Reading an antibody interface on a KTSC domain-containing protein

The surface this antibody Fv covers is a helical stretch with neighbouring loops and strands, on a KTSC domain-containing protein from the Sinorhizobium/Ensifer group.

Target sequence: MRILRSSAILDSSAIHEVRYDVPRRTLSVWFLGNRRPYHYLDVPEEVYEELLHADSAGNYFNRHIRHHYGFLH

Starting design: VH: QVQLVQSGAEVKKPGSSVKVSCKASGGTLSGHGVHWVRQAPGQGLEWMGIIHVKSGSAYYNQRFKGRVTITADESTSTAYMELSSLRSEDTAVYYCARWGYDWETGEWYYVWGQGTLVTVSS VL: DIVMTQTPLSLSVTPGQPASISCRSSQSLLLDPGSNHLHWYLQKPGQSPQLLIYEASNRFSGVPDRFSGSGSGTDFTLKISRVEAEDVGVYYCMQELLPPLTFGQGTKLEIK

Here is the predicted structure of the unmutated complex.
Amino acid sequence: MRILRSSAILDSSAIHEVRYDVPRRTLSVWFLGNRRPYHYLDVPEEVYEELLHADSAGNYFNRHIRHHYGFLH
Amino acid sequence: QVQLVQSGAEVKKPGSSVKVSCKASGGTLSGHGVHWVRQAPGQGLEWMGIIHVKSGSAYYNQRFKGRVTITADESTSTAYMELSSLRSEDTAVYYCARWGYDWETGEWYYVWGQGTLVTVSS
Amino acid sequence: DIVMTQTPLSLSVTPGQPASISCRSSQSLLLDPGSNHLHWYLQKPGQSPQLLIYEASNRFSGVPDRFSGSGSGTDFTLKISRVEAEDVGVYYCMQELLPPLTFGQGTKLEIK
């Protein structure tokens, strides 16, 4: 069975929730205090998986995602 | 070491448009966004927007929405900022910049262009 | 938009004396414990801005150790332990937590 979309609630001081759309390669990030997500484009599924398993999701996001992928908001 | 080289100064009339170029050289740091920041004479810094060259996605400060277009040409490693319907208050130095965490080196990466003066006068 | 407020806006310092610049944000810039999305820049006369401190407290490569940053959440401080003539210019804080990215008004540092 192929999972086309995945989501997780994160224990982070700034990132509340993430969702990943496999066909679109889109990582959606909900920052705490914000209703609308940031949609990061062309994010490899491996990067999403690493974000989920990181010791600090916020630190991983800053080092591997924030500056490396374009986004829509 | 990557450098950002911007096009030369311009003098424009109100109501016209200007397009400033920003060429990256000396590196292969694809994927990092290119920011545009302006500074009016004697004033502070104002962020205008960002483009990620590979995806072509751009995000604009709402204060400029409808007047600013940020584009890029990956084949020439050049970003562009076009500001339309120019007014005298658009007289400023316009900077391009790139920054971020470089996971290959483990170091933060910051570079700014030399700035481009755009003067809007009637 | 996240508003960034710097104080003072102007600072005149005798060479060799310390200087301190405050930056306050309208909302918390904390991402993770110890990770604040606040950066400090120096714009020397006639030059582009240069990065001094990233994420509130980390000196950028090549920045002298007389520069230090501190603070968390909404209150941040840049300190220069001993001001030198080459430190003249305008200092800006900037938040990178959420677009639009916003700068403080700037603090002009001059030598007495």

Every structure here is computed, and every effect comes from comparing predicted interfaces rather than from measurement. Each design is compared with the template, the best design so far. Antibody residues are marked heavy or light and numbered sequentially along each chain.

Q: What do heavy His32→Leu and heavy Ser57→Val do to affinity for the target?

A: They raise predicted affinity greatly, and this design becomes the template. The starting design has no reliable placement on the target. Now heavy Leu32, in CDR-H1, rests against target His67 and His68, while heavy Val57, in CDR-H2, meets target Leu41 and Gly70. Nonpolar side chains plausibly suit these ring faces and aliphatic surfaces, though neither substitution can be credited alone.

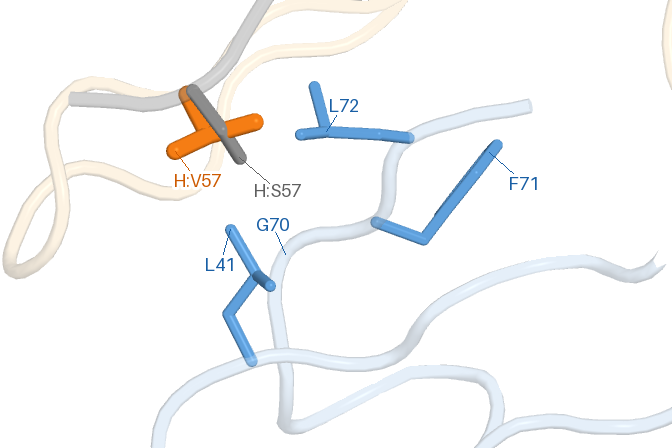
Heavy Ser57→Val beside target Leu41, Gly70 and Phe71, with the old side chain gray, the new one orange and the target blue. These views use one predicted model apiece and draw its polar contacts as dashes; a bond that most other predictions lack is treated as absent in the text.

Q: Is it true that heavy Tyr101→Glu with light His37→Trp would leave binding unaffected?

A: No, predicted binding drops sharply. In the template, heavy Tyr101 of CDR-H3 lies against target Arg63, and light His37 of CDR-L1 hydrogen-bonds to target Asn62 and touches Arg66. The new design does not dock convincingly. Losing an aromatic surface, adding bulk beside the helix, or both could be responsible.

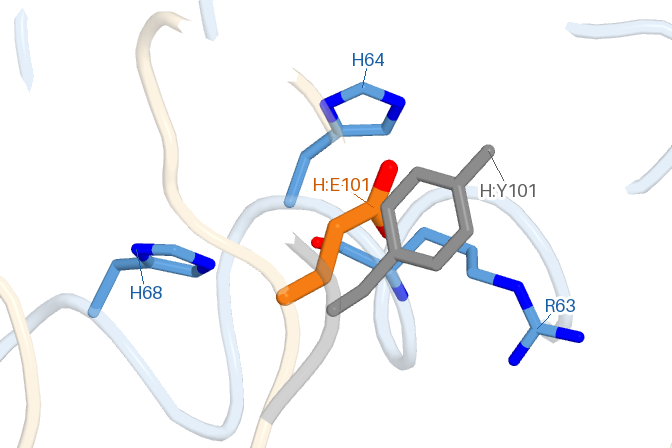
Heavy Tyr101→Glu, overlaid on the template pose, near target Arg63, His64 and His68.

Q: Any binding penalty from heavy Leu32→Asn with heavy Trp103→Tyr?

A: Yes, a large predicted penalty, with no dependable pose. Asparagine puts a polar amide where heavy Leu32 covers target His67 and His68. In CDR-H3, tyrosine replaces an indole that sits against target His64 and His68, at a position that hydrogen-bonds to both and to the Arg63 backbone. The two effects cannot be separated.

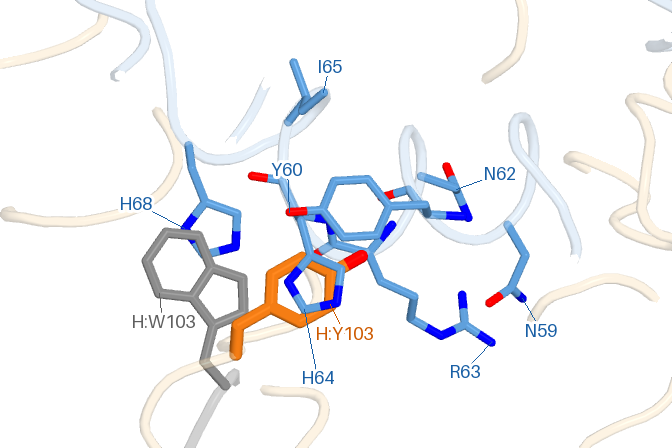
Heavy Trp103→Tyr, overlaid on the template pose, near target Arg63, His64 and His68.

Q: Do heavy Gly33→Asp and light Asp32→His improve complementarity at the interface?

A: No, modelled binding becomes far worse, and the placement is uncertain. In the template, heavy Gly33 of CDR-H1 bonds backbone to backbone with target His67, a close approach that a side chain might obstruct. Light Asp32 of CDR-L1 hydrogen-bonds to target Ser12 and Ser56 and to the backbone of Ala57, Gly58 and Asn59. Either site could suffer.

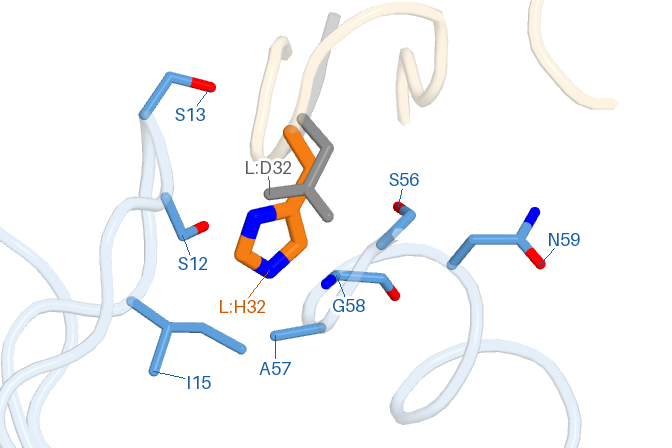
Light Asp32→His, overlaid on the template pose, near target Ser12, Ser56, Gly58 and Asn59.

Q: Does light Asp32→His alone strengthen the antibody's hold on the target?

A: No, predicted binding gets far weaker, so this substitution is enough to unsettle the complex. A small carboxylate suits the serine hydroxyls and the exposed backbone NH groups at the start of the target helix. The larger, mostly neutral histidine probably cannot reproduce that network.

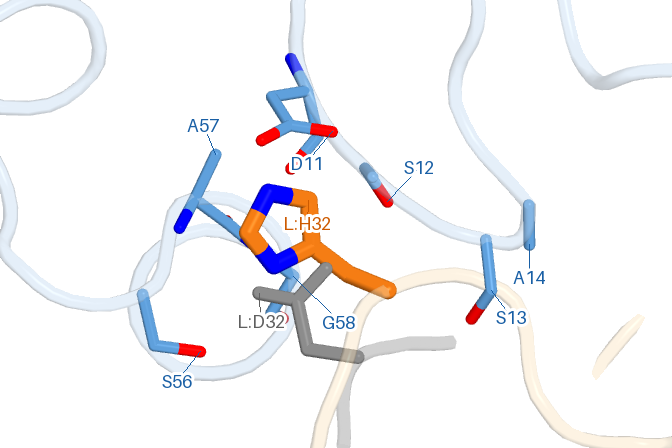
Light Asp32→His, overlaid on the template pose, near target Ser12, Ser13, Ser56 and Ala57.

Q: What does heavy Gly100→Leu do to affinity?

A: It lowers predicted affinity greatly. Heavy Gly100, in CDR-H3, only grazes target His67, yet with leucine no credible pose emerges. The loop may need the space or the backbone freedom that glycine provides.

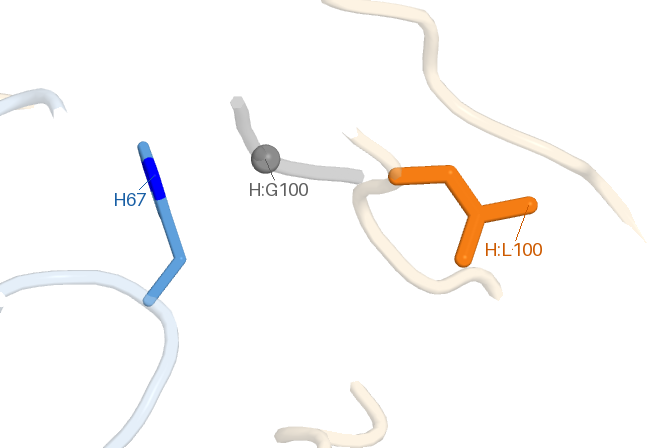
Heavy Gly100→Leu, overlaid on the template pose, near target His67.

Q: Would heavy Tyr59→Val with heavy Trp103→Thr leave binding unaffected?

A: No, binding is expected to drop. In CDR-H2, heavy Val59 keeps the tyrosine's contact with target Phe71 but no longer reaches His73. Heavy Thr103 touches only target His64, losing His68 and the tryptophan's hydrogen bonds. Elsewhere, heavy Ile50 leaves target Phe71, and light Leu31 loses backbone bonds to target Ser12 and Ser13. Both smaller side chains cover less surface, but their shares of the loss are unknown.

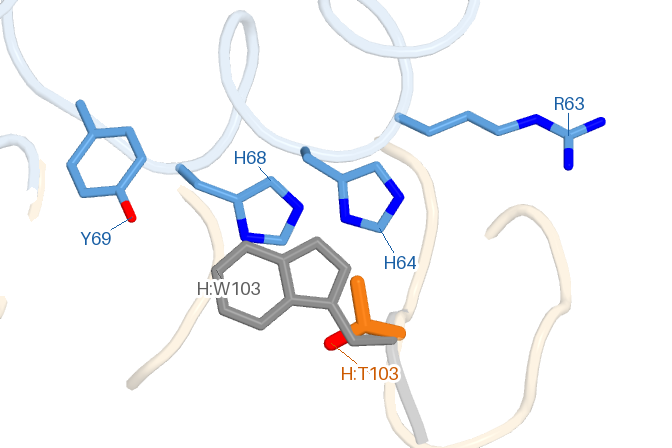
Heavy Trp103→Thr beside target Arg63, His64, His68 and Tyr69.

Q: Any binding penalty from heavy Gly33→Ser with light Leu30→Phe?

A: Yes, the computed penalty is severe, and the antibody finds no settled position. Both original residues make backbone hydrogen bonds: heavy Gly33 to target His67, and light Leu30 of CDR-L1 to target Ser13, which it also leans on. Extra bulk could disturb either close fit.

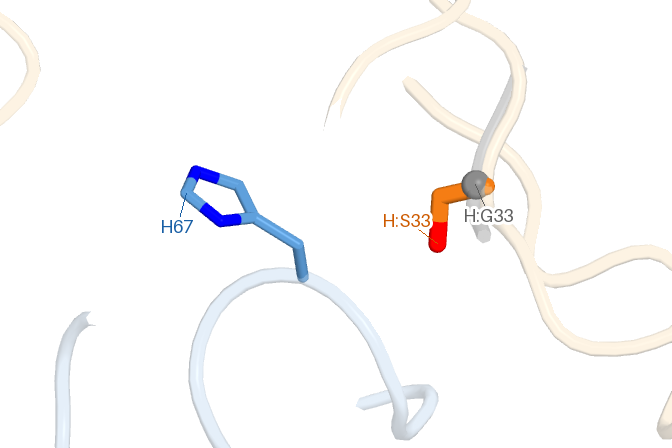
Heavy Gly33→Ser, overlaid on the template pose, near target His67.

Q: Does light Glu96→Arg improve the fit with the target?

A: No, predicted binding worsens greatly, leaving no trustworthy pose. Light Glu96, in CDR-L3, lies against target Arg66 and His67, hydrogen-bonding to His67 and, through its own backbone, to Arg66. A longer, positive side chain likely breaks the histidine bond and repels the target arginine.

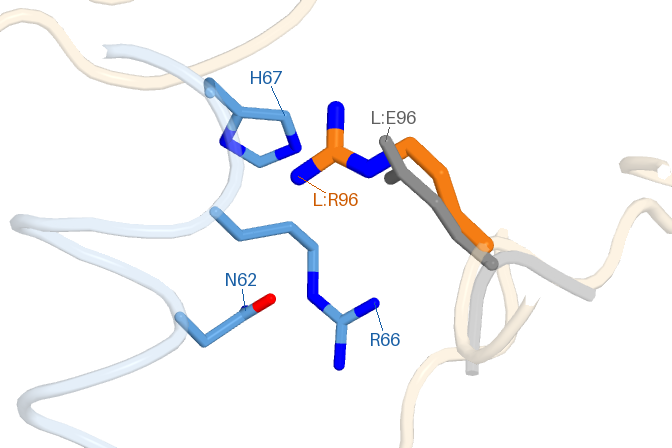
Light Glu96→Arg, overlaid on the template pose, near target Asn62, Arg66 and His67.

Q: Does heavy Gly31→Asn strengthen the hold on the target?

A: No, the modelled hold gets much weaker, and docking becomes unreliable. Heavy Gly31, in CDR-H1, reaches target His68 through a backbone hydrogen bond. Asparagine could in principle keep that bond, so the contacts alone do not explain the result. A change in loop shape is one possibility.

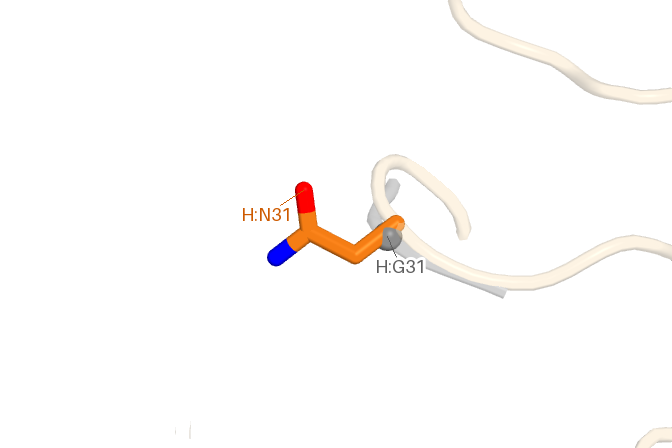
Heavy Gly31→Asn, overlaid on the template pose, with no target residue close enough to draw.

Q: What happens to affinity with heavy Gly100→Glu?

A: Predicted affinity falls steeply, again without a clear pose. A charged side chain fares as poorly as leucine beside target His67, which suggests a limit set by size or loop geometry more than by polarity.

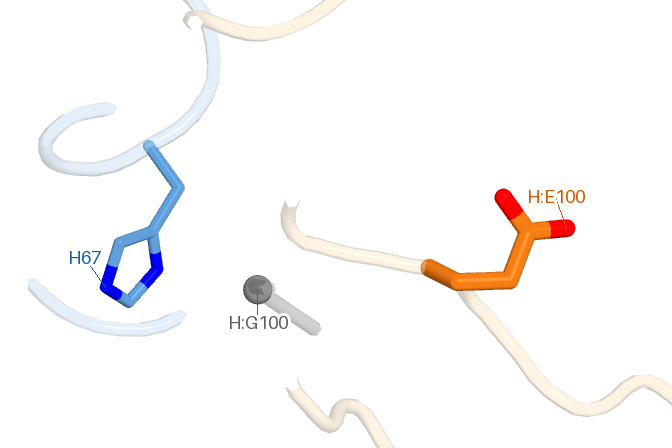
Heavy Gly100→Glu, overlaid on the template pose, near target His67.

Q: Is it true that heavy His52→Ser would make no difference to binding?

A: No, predicted binding drops. Heavy His52, in CDR-H2, spans target His68, Tyr69, Gly70 and Phe71 and hydrogen-bonds to the Tyr69 backbone. Serine merely brushes target Tyr69 and Gly70, and seems too short to replace the ring.

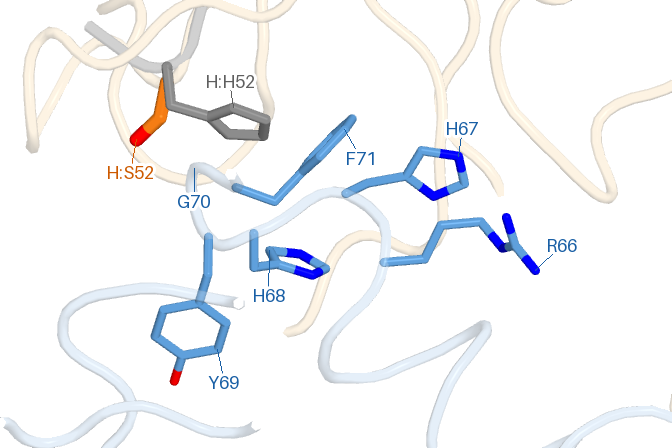
Heavy His52→Ser beside target His68, Tyr69, Gly70 and Phe71.

Q: Any binding penalty from heavy Trp103→Leu?

A: None; it is a predicted bonus, and this design becomes the template. Leucine stays against target His64 and His68 but gives up the tryptophan's hydrogen bonds, and heavy His52 loses its bond to target Tyr69. A comfortable nonpolar fit over both histidines may matter more than those bonds. The earlier threonine reaches only one, although it comes with a second substitution.

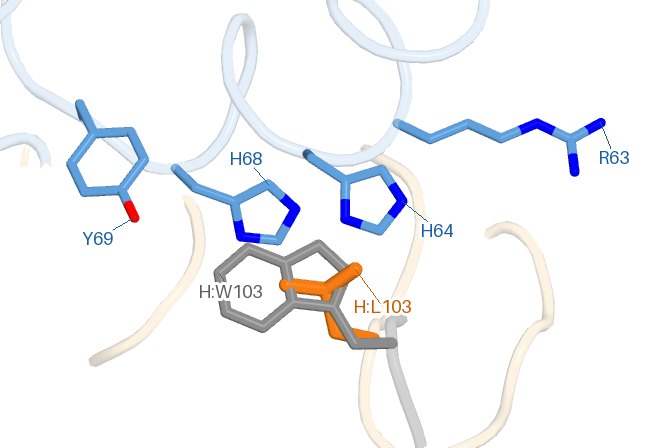
Heavy Trp103→Leu beside target Arg63, His64, His68 and Tyr69.

Q: Does heavy Tyr101→Ser improve complementarity?

A: No, computed binding is far worse. The backbone hydrogen bond to target His68 survives, but the contact with target Arg63 disappears. Heavy His52 also stops resting on target His68, as does light Leu30 on target Ser13. An aromatic ring against the arginine appears important, which would also fit the earlier glutamate design.

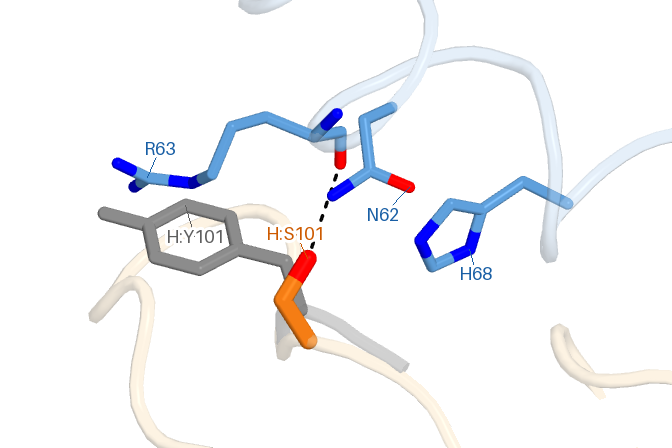
Heavy Tyr101→Ser beside target Asn62, Arg63 and His68.

Q: Does light Ser35→Asp strengthen the antibody's grip?

A: No, predicted binding gets much weaker. Light Ser35, in CDR-L1, lightly touches target Asn59 and Asn62. With aspartate the pose shifts, the new residue skims target His39, and light Leu30, Leu31 and Asp32 lose contacts with target Ser13 or Ala14. A second negative charge near light Asp32 may disturb this loop.

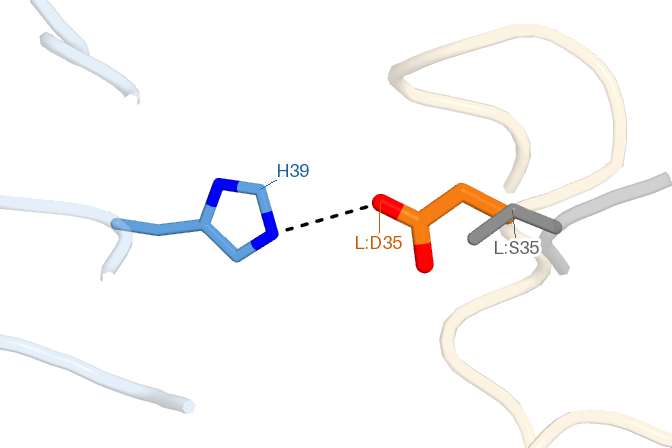
Light Ser35→Asp near target His39, with the template antibody overlaid on the new pose.

Q: What does light His37→Leu do to affinity?

A: It raises predicted affinity, and this design becomes the template. Histidine touches and hydrogen-bonds to target Asn62, whereas leucine makes only glancing contact with Asn62 and Arg66. Light Leu30 and Leu31 also lose some contacts with target Ser13 and Ala14. These changes do not explain the gain, though leucine may be easier to bury than a polar ring.

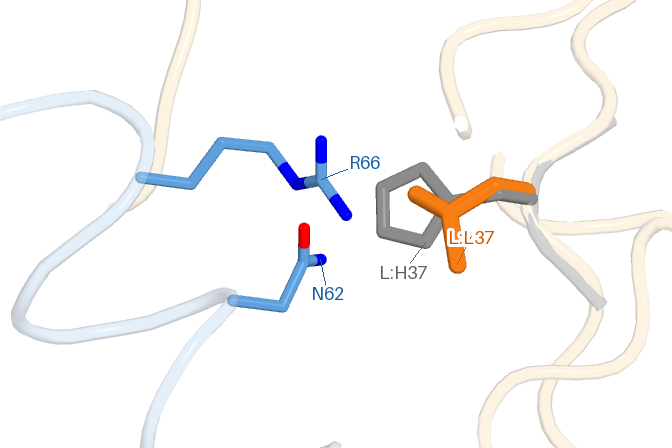
Light His37→Leu beside target Asn62 and Arg66.

Q: Would heavy Gly100→Pro with light Leu98→Val leave binding unaffected?

A: No, binding is predicted to drop. Proline sits more fully against target His67, and light Val98 of CDR-L3 keeps the leucine's partners, target Phe31 and Tyr38. Light Leu37 gains contact with target Asn62, and light Pro99 gains a backbone bond to target Tyr38. However, heavy Leu32 leaves target His67, light Leu31 leaves target Ile15, and light Glu55 loses its bond to target Asn62. The losses seem to outweigh the gains, with neither substitution isolated as the cause.

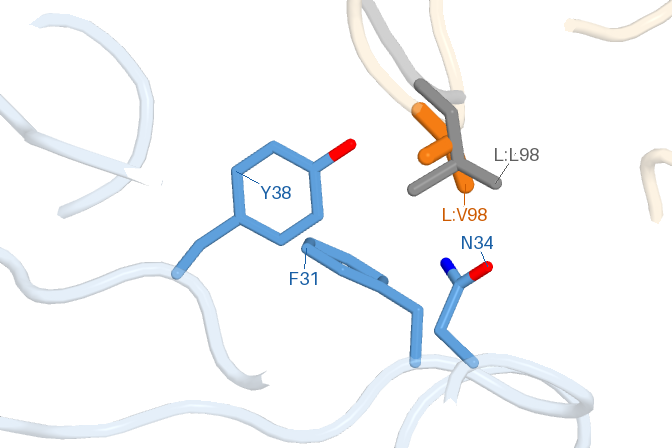
Light Leu98→Val beside target Phe31, Asn34 and Tyr38.

The best design of the series carries heavy His32→Leu, heavy Ser57→Val, heavy Trp103→Leu and light His37→Leu. Its interface is modelled with confidence, and its predicted binding is far better than that of the start.

Final design: VH: QVQLVQSGAEVKKPGSSVKVSCKASGGTLSGLGVHWVRQAPGQGLEWMGIIHVKSGVAYYNQRFKGRVTITADESTSTAYMELSSLRSEDTAVYYCARWGYDLETGEWYYVWGQGTLVTVSS VL: DIVMTQTPLSLSVTPGQPASISCRSSQSLLLDPGSNLLHWYLQKPGQSPQLLIYEASNRFSGVPDRFSGSGSGTDFTLKISRVEAEDVGVYYCMQELLPPLTFGQGTKLEIK

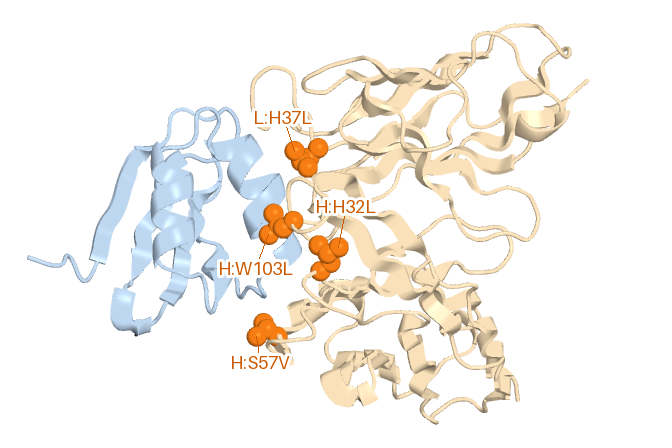
The whole final complex, with the target pale blue, the antibody pale orange and the side chains that differ from the start as orange spheres.

Against this target, the predictions favor medium-sized nonpolar side chains over the helical histidines, with heavy Leu32 on target His67 and heavy Leu103 on target His64 and His68. They also favor light Leu37 and heavy Val57, although the valine's benefit is seen only together with heavy Leu32. Rings are preferred at heavy Tyr101 against target Arg63, at heavy His52 along target His68 to Gly70, and possibly at heavy Tyr59 against target Phe71 and His73. Two acidic residues appear to anchor the light chain: Asp32 at the start of the target helix and Glu96 at target His67. Light Leu31 adds backbone bonds to target Ser12 through Ala14, and light Leu98 covers target Phe31 and Tyr38.

The predictions also favor keeping glycine at heavy positions 31 and 100, and perhaps 33. They argue against shrinking heavy His52 or Tyr101 to serine, putting histidine at light position 32, reversing the charge of light Glu96, and placing aspartate at light position 35.